Substitutions in a nanobody against a DUF465 domain-containing protein

The target is a DUF465 domain-containing protein from Thermodesulfobacteriota.

Target sequence: MEPRDEAIAKILVKESEEFRREMEAHQRYERILEELNRRPHLTPEEEMERKKIQKLKLAGKDRMARMILAYRKAHPEVGS

Starting nanobody, numbered sequentially along the chain: EVQLLESGGGLVQAGDSLRLSCAASGRSIILFNMGWFRQAPGKEREFVAAIDSIRLSTYYADSVKGRFTISRDNAKNTVYLQMNSLKPEDTAIYYCAARRLLYPIDPKFSQAYLYWGQGTQVTVSS

A model of the two together, with the target as the first chain:
Amino acid sequence: MEPRDEAIAKILVKESEEFRREMEAHQRYERILEELNRRPHLTPEEEMERKKIQKLKLAGKDRMARMILAYRKAHPEVGS
Amino acid sequence: EVQLLESGGGLVQAGDSLRLSCAASGRSIILFNMGWFRQAPGKEREFVAAIDSIRLSTYYADSVKGRFTISRDNAKNTVYLQMNSLKPEDTAIYYCAARRLLYPIDPKFSQAYLYWGQGTQVTVSS
Repeated sequence: MEPRDEAIAKILVKESEEFRREMEAHQRYERILEELNRRPHLTPEEEMERKKIQKLKLAGKDRMARMILAYRKAHPEVGS
Repeated sequence: EVQLLESGGGLVQAGDSLRLSCAASGRSIILFNMGWFRQAPGKEREFVAAIDSIRLSTYYADSVKGRFTISRDNAKNTVYLQMNSLKPEDTAIYYCAARRLLYPIDPKFSQAYLYWGQGTQVTVSS
């Protein structure tokens, strides 16, 4: 992540409840994936859940990137 | 194959508070959405509360809203039900239950839950 985007993310964590909720969900997805990945073999149901969680995590990351981009466009002086 | 064990039930007076615990073993509760149900004598099992693992959204039956709070502690692998302002109508066996994270059914439906505890008795006297 670019340093400017990291600075904006820190601002959004403090100022946006929506961004905080997305960040916290992202962290929970990571912990779920870590727990699923601890097992050497997953059941077919667990494999489906892992794939769906990976997709949900990626979608949340895209939403956060769009929020960072929107903030950057509205505040071109931040992190320059 | 998560095992659930409820505790904290007992006999209390109307207006009292109790905190129920649901200790999980075998699997981490982070892999499940969790719920509490109850069953009074001669009545069907009814939904009480649920909590999602990912967004931590909570759901409550209308009869307990504002009085009961569901929470989870992933480090202790435990789900809680804080029950305040207890009424005689709250008398029941309380069950902890777990359903898979992405099961696409209303959390109020008991049929969505795959794993159940044995229950803990709560009795509220007037």

Every structure and binding outcome here is computed, and none has been measured.

Mutant 1. Ile30Thr is predicted to leave the binder holding the target far less tightly than the starting design, our first template. In CDR1, the first binding loop, Ile30 rests against the target's helical residues Arg31, Ile32 and Glu35. The mutant has no reliable placement on the target. Threonine keeps the branched shape but is smaller and carries a hydroxyl, so this spot may need a nonpolar surface.

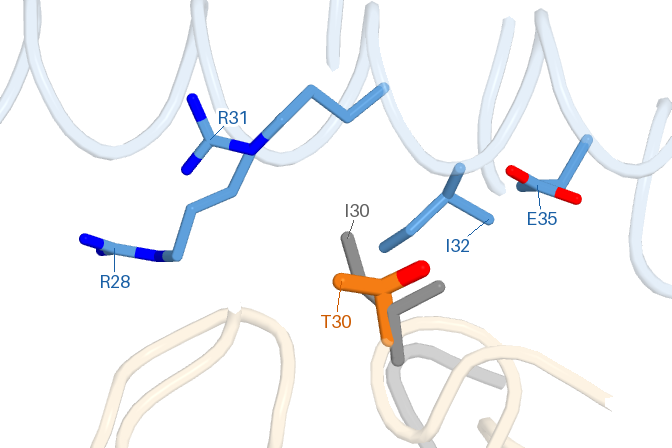
Ile30Thr near target Arg28, Arg31, Ile32 and Glu35, with the old side chain gray, the new one orange and target residues blue. Throughout, dashed lines are the polar contacts of just the one model drawn; the text follows the consensus of the predictions, so the two can differ.

Mutant 2. For Arg27Gln+Arg100Tyr, predicted binding strength is lower than the template's. Arg27 in CDR1 forms a salt bridge with target Glu46 and lies against the like-charged target Arg39, while Arg100 in CDR3 pairs with target Glu45 and Glu49. Neither replacement is charged, and the complex becomes uncertain. Losing attraction to this acidic patch is a likely cause, though the two effects cannot be separated.

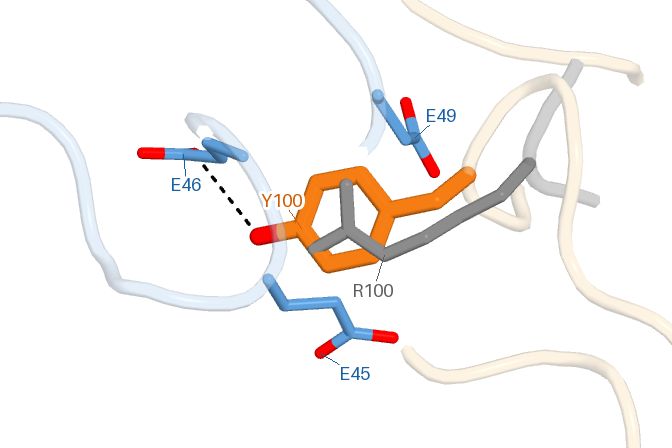
Arg100Tyr beside target Glu45, Glu46 and Glu49.

Mutant 3. Arg55Val gives a predicted affinity about equal to the template's. Arg55 in CDR2 sits near another positive charge, target Arg63, whereas valine makes no lasting contact. Removing a possible repulsion is evidently not enough to help, and the template stays.

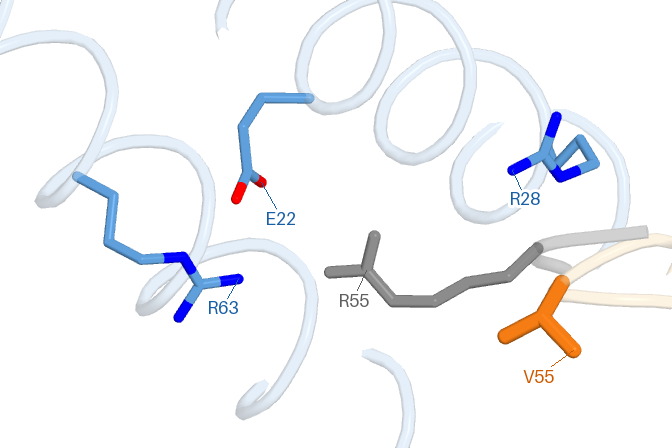
Arg55Val with target Glu22, Arg28 and Arg63.

Mutant 4. Ile30Val probably leaves the modelled binding about as tight as before. The shorter side chain keeps its contact with target Glu35 but gives up target Arg31 and Ile32. Valine and threonine are nearly the same shape, so the comparison suggests that polarity, more than lost size, hurt mutant 1. The template keeps Ile30.

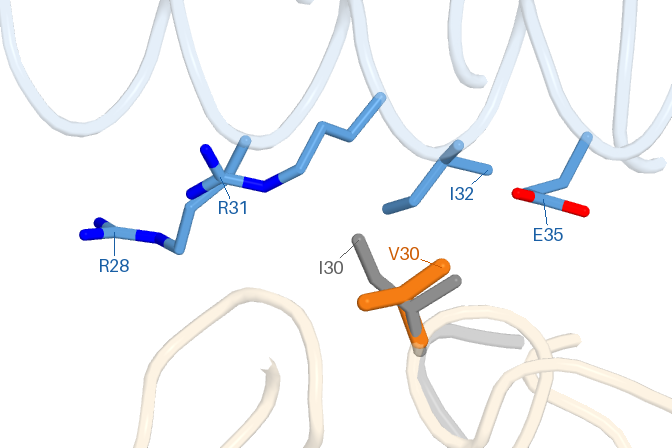
Ile30Val with target Arg28, Arg31, Ile32 and Glu35.

Mutant 5. With Leu56Arg, computed binding strength seems level with the template's. Leu56 in CDR2 leans on target Arg28, and arginine preserves that contact while bringing like charges together. Binder Ile54 also picks up target Ala25. Arginine's long carbon stem may stand in for leucine, but the substitution is not kept.

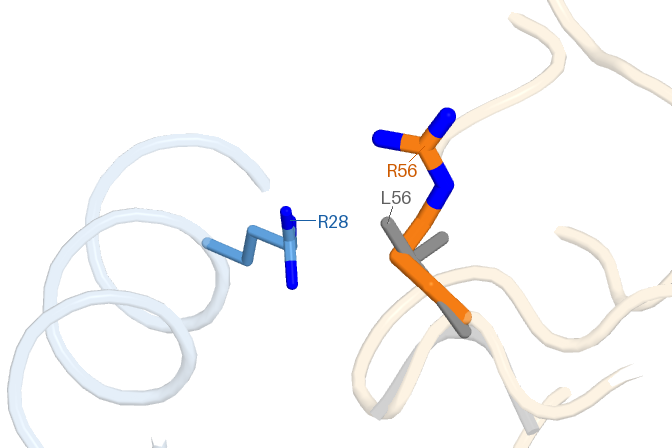
Leu56Arg beside target Arg28.

Mutant 6. Arg55Thr brings a predicted gain in affinity and becomes the template. Like valine, threonine removes the charge near target Arg63 without forming a stable contact. Elsewhere, binder Leu102 gains target Glu49, binder Ile54 loses target Tyr29 and Ile32, and binder Leu101 also loses Ile32. Charge relief alone cannot explain the gain, since valine offers it too. A small polar residue may let the loops settle differently, but the contacts leave the cause open.

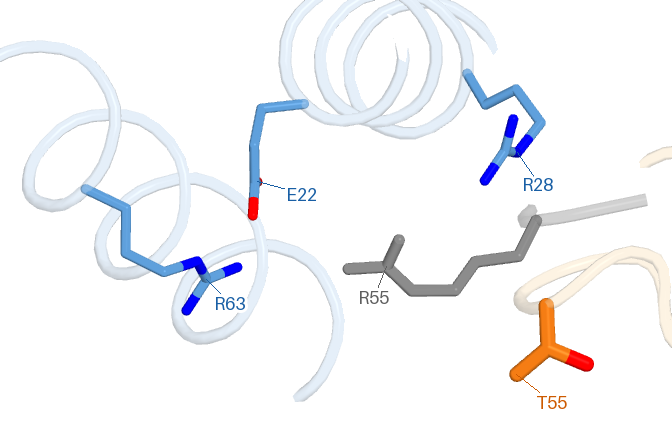
Arg55Thr with target Glu22, Arg28 and Arg63.

Mutant 7. Arg100Asn is expected to leave the binder gripping the target much less tightly. In the current template, Arg100 forms a salt bridge with target Glu46. Asparagine is short and neutral, and no dependable complex emerges. This single substitution suggests that the acidic patch needs a long, positive side chain here, which also fits mutant 2.

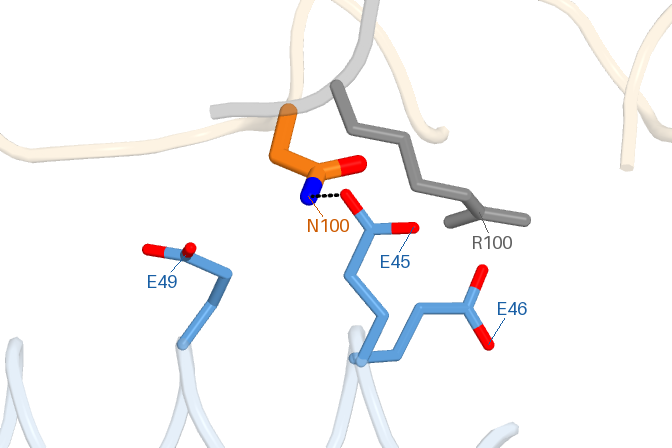
Arg100Asn beside target Glu45, Glu46 and Glu49.

Mutant 8. For Tyr103Phe, predicted binding strength is about the same as the template's. Neither ring at this CDR3 position touches the target consistently, so the hydroxyl appears dispensable. Neighbouring Leu102 loses its contact with target Glu49 at no evident cost. Tyr103 stays.

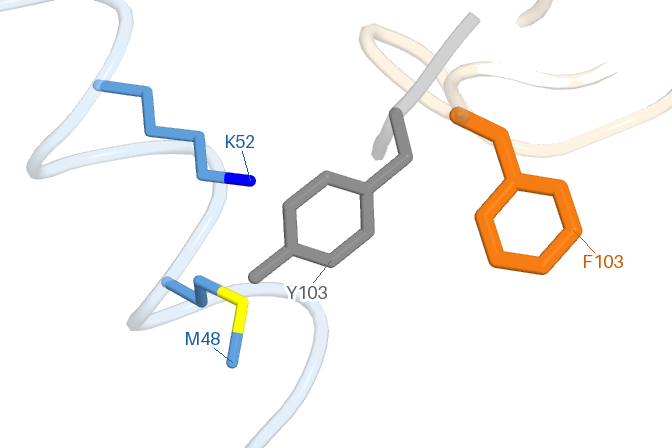
Tyr103Phe with target Met48 and Lys52.

Mutant 9. Ile54Val+Gln111Arg yields a predicted affinity gain, and both substitutions enter the template. In CDR2, Val54 retains what Ile54 had: a backbone hydrogen bond to target Arg28 and packing against target Ile53. Position 111 in CDR3 has no persistent contact before or after, and binder Leu102 loses target Glu49. These contacts do not explain the improvement, and neither substitution can take the credit alone.

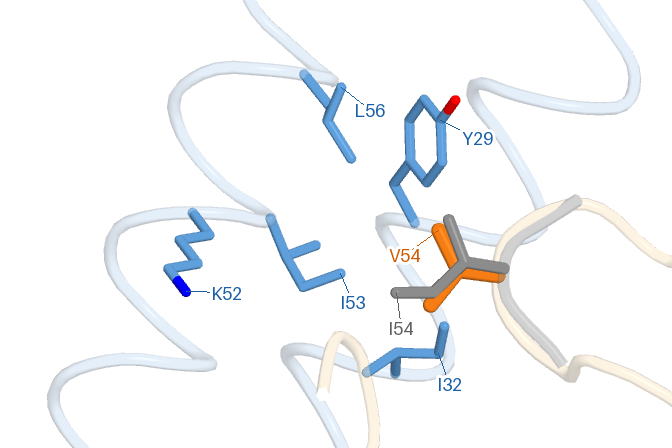
Ile54Val with target Tyr29, Ile32, Lys52, Ile53 and Leu56.

Mutant 10. Leu31Ile+Leu56Arg is predicted to leave binding far weaker. Position 31 in CDR1 still meets target Glu35 and Leu36, and Arg56 again lies against the like-charged target Arg28, so the contacts reveal little. Because Leu56Arg was tolerated in an earlier template, suspicion falls on isoleucine, whose branch sits closer to the backbone than leucine's. The combination could also be responsible.

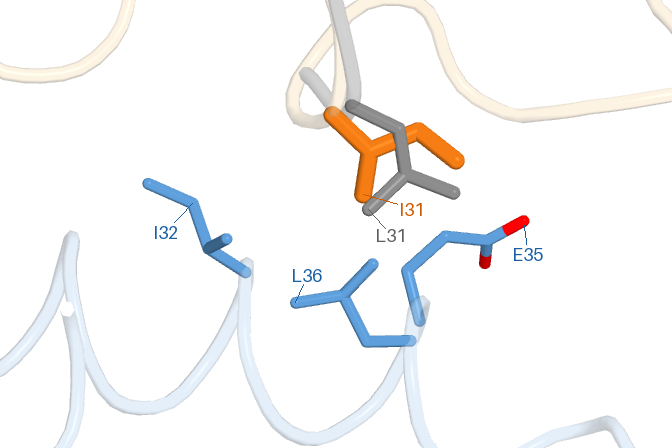
Leu31Ile with target Ile32, Glu35 and Leu36.

Mutant 11. For Leu101Tyr+Leu102Asp, modelled binding strength falls far below the template's. In CDR3, Leu101 contacts target Glu49, and Leu102 lies on target Lys52 and Ile53. The mutant cannot be placed with confidence. Tyrosine adds bulk, while aspartate replaces a greasy surface with a negative charge near the acidic patch. Either could be harmful.

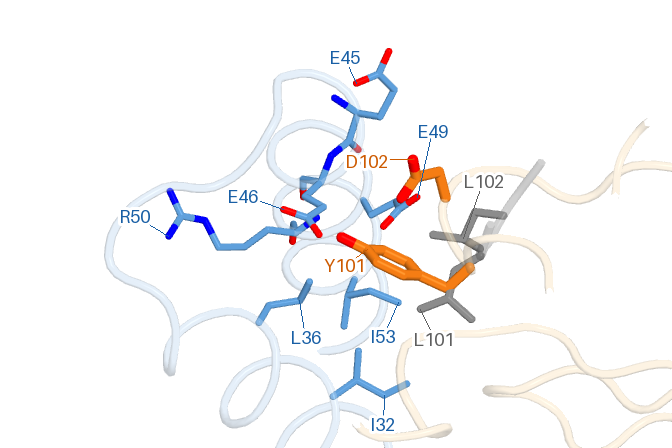
Leu101Tyr+Leu102Asp laid onto the template's pose, with target Ile32, Leu36, Glu45, Glu46, Glu49, Arg50 and Ile53.

Mutant 12. Ser28Gly+Leu102Thr results in a predicted loss of affinity. Ser28 in CDR1 rests on target Glu35, which glycine only grazes. Thr102 keeps target Lys52 and Ile53 and adds Glu49. Binder Val54 trades target Ile53 for Ala25, and binder Leu101 regains target Ile32. New contacts need not mean a better fit: a floppier CDR1 or a less hydrophobic position 102 could outweigh them.

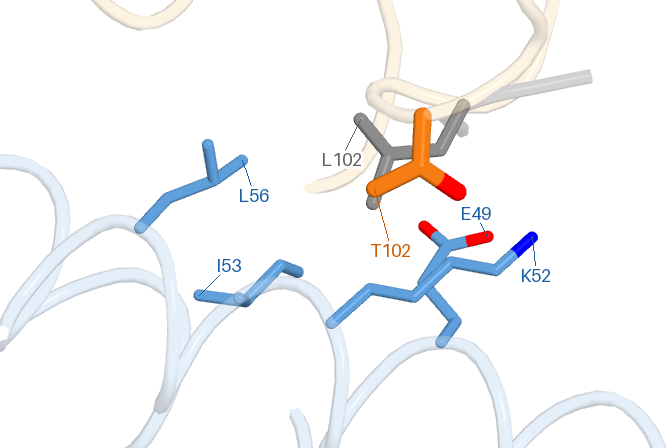
Leu102Thr with target Glu49, Lys52, Ile53 and Leu56.

Mutant 13. Val54Ala probably leaves the modelled binder attached far less tightly, with no well-defined pose. Alanine could in principle make the same backbone hydrogen bond to target Arg28, but it has little side chain to lay against target Ile53. Valine's nonpolar bulk may be what holds this part of CDR2 in place.

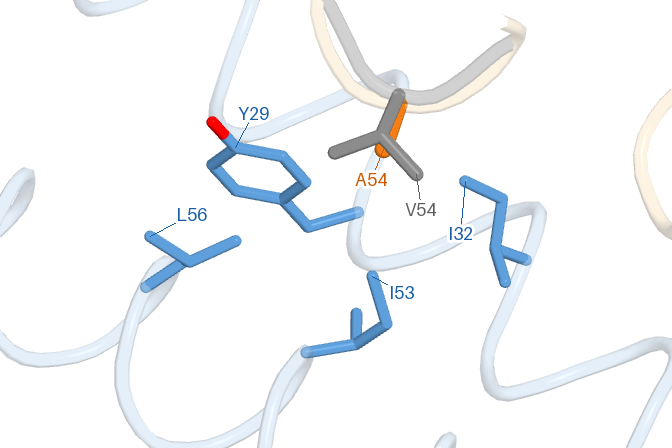
Val54Ala with target Tyr29, Ile32, Ile53 and Leu56.

Mutant 14. With Ile30Phe+Leu56Gly, predicted binding strength is far lower, and the placement is unreliable. A rigid ring at position 30 may crowd target Arg31, Ile32 and Glu35, where isoleucine fits. Glycine at 56 removes the side chain that lay on target Arg28 and may loosen the loop. Their shares of the damage are unknown.

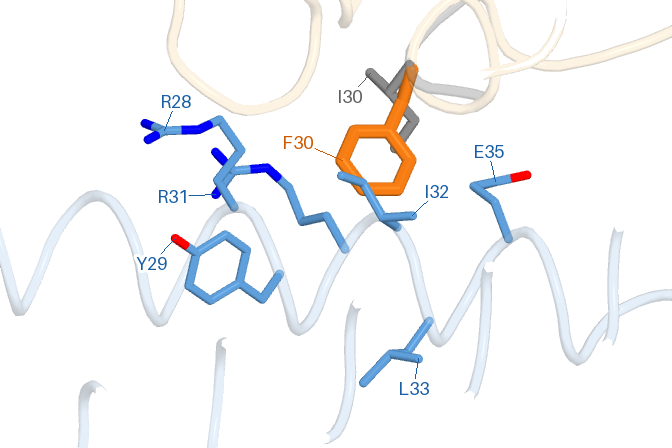
Ile30Phe laid onto the template's pose, with target Arg28, Tyr29, Arg31, Ile32, Leu33 and Glu35.

Mutant 15. Ser53His+Leu101Thr produces a large predicted loss of affinity. Ser53 in CDR2 only brushes target Arg28 and Ile32, while Leu101 packs against target Glu49. No convincing complex forms in the model. Histidine may be too large for the space serine occupies, or threonine too short and polar to replace leucine.

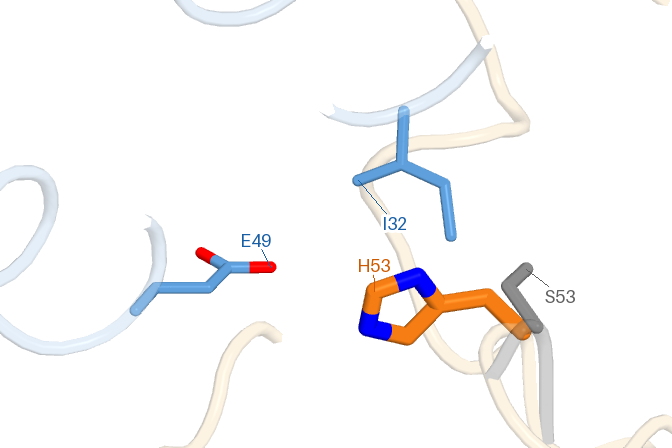
Ser53His with target Ile32 and Glu49.

Mutant 16. Leu102Phe is predicted to leave the binder holding the target more tightly, and it joins the template. Leucine reaches target Lys52 and Ile53, and phenylalanine extends this to Glu49 and Leu56 along the same helix face. Binder Arg100 also gains a salt bridge with target Glu46 while losing its packing against Glu45. The broad ring plausibly covers more nonpolar surface, including the carbon stems of the charged residues.

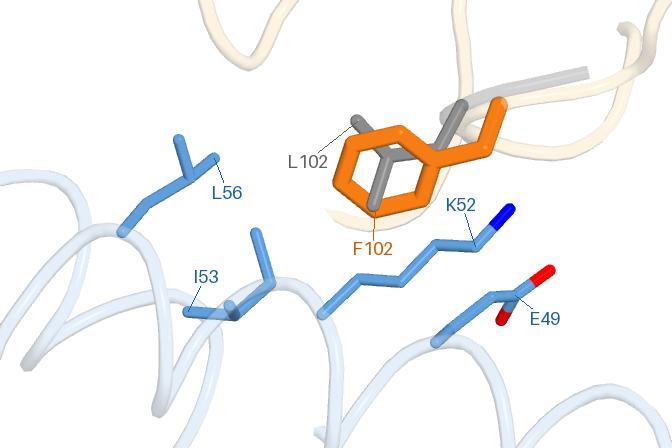
Leu102Phe with target Glu49, Lys52, Ile53 and Leu56.

Mutant 17. For Leu101Tyr, computed binding strength is far below the template's. Leucine sits against target Glu49, but with tyrosine the binder finds no trustworthy position. An aromatic ring suits position 102, yet its neighbour seems to lack room for one. This substitution may have been enough to spoil mutant 11, so that result says little about Asp102.

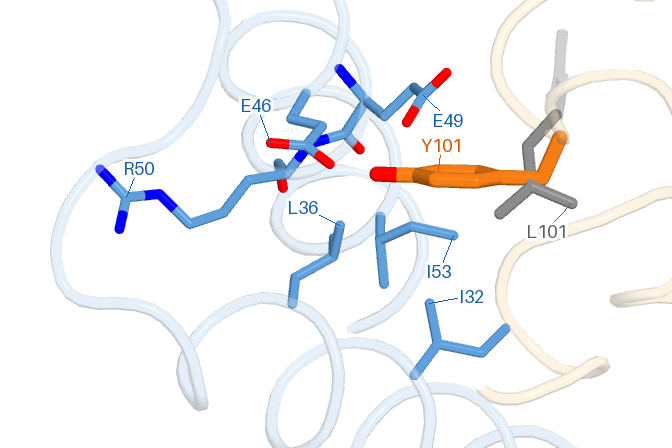
Leu101Tyr laid onto the template's pose, with target Ile32, Leu36, Glu46, Glu49, Arg50 and Ile53.

Mutant 18. Arg27Trp leads to a predicted drop in affinity. Tryptophan still lies against Arg39, in a target loop, and removes the like-charge pairing there, but it forfeits the salt bridge to target Glu46. Binder Arg100 gains packing and a salt bridge with target Glu45, apparently without making up the difference. Arg27's attraction to Glu46 seems worth the nearby repulsion.

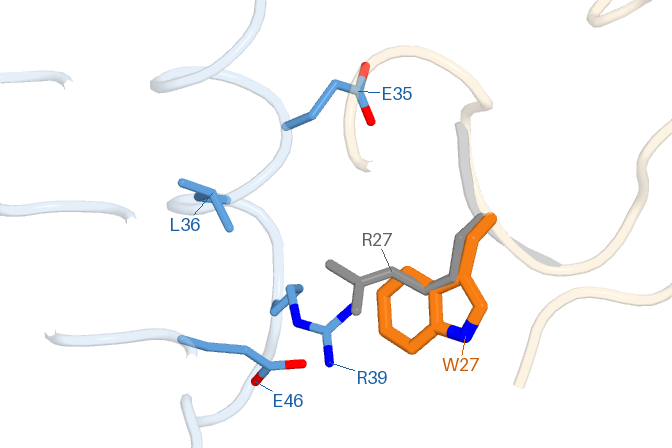
Arg27Trp with target Glu35, Leu36, Arg39 and Glu46.

Mutant 19. Val54Met is expected to leave binding less tight. Methionine keeps the backbone hydrogen bond to target Arg28 and the contact with target Ile53, and also reaches target Tyr29. However, binder Leu101 loses target Glu49. A long, flexible side chain may seat the loops less well than compact, branched valine, which stays.

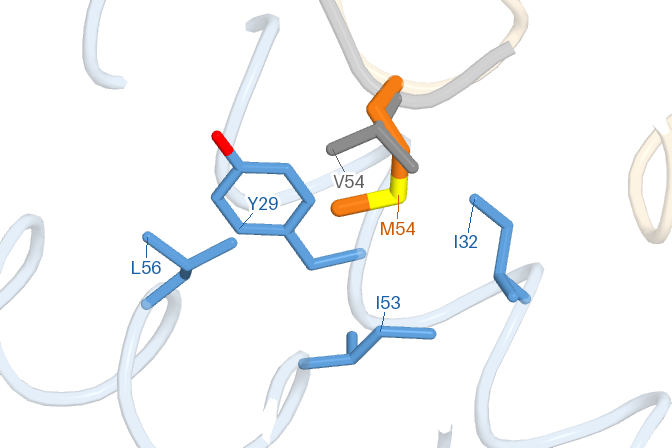
Val54Met with target Tyr29, Ile32, Ile53 and Leu56.

The best design overall is mutant 16, which carries Ile54Val+Arg55Thr+Leu102Phe+Gln111Arg. It is predicted to bind far better than the starting nanobody, although its modelled interface is only moderately certain.

Final sequence: EVQLLESGGGLVQAGDSLRLSCAASGRSIILFNMGWFRQAPGKEREFVAAIDSVTLSTYYADSVKGRFTISRDNAKNTVYLQMNSLKPEDTAIYYCAARRLFYPIDPKFSRAYLYWGQGTQVTVSS

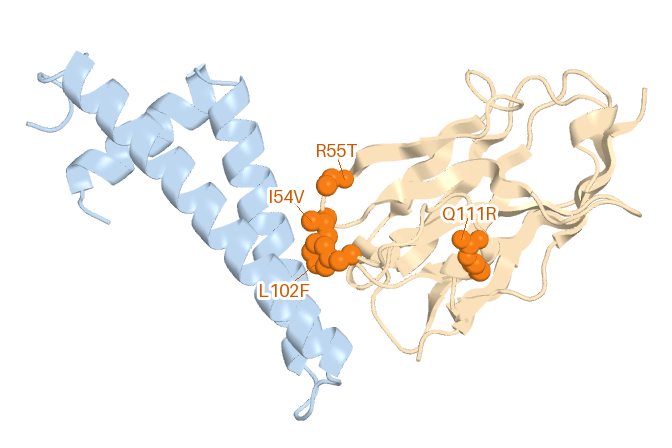
The whole final complex, with the target pale blue, the binder pale orange and side chains that differ from the start as orange spheres.

The predictions favor a binder that combines positive charge at the target's acidic patch with well-fitted nonpolar side chains along its helices. Binder Arg27 and Arg100 supply the charge, pairing with target Glu46 and, for Arg100, Glu49. Binder position 30 suits isoleucine or valine near target Glu35, and position 54 suits the same compact, branched residues against target Ile53, with its backbone bonded to target Arg28. Binder position 102 favors phenylalanine spread across target Glu49, Lys52, Ile53 and Leu56, while 101 is best left as leucine and 55 does best with threonine.

The predictions argue against neutral replacements for the two arginines, threonine at 30, alanine or methionine at 54, and tyrosine at 101. Keeping binder Ser28, Leu31 and Ser53 is prudent, though each was changed only alongside another substitution. Throughout, the size and chemistry of a side chain are a better guide to predicted binding than how many target residues it touches.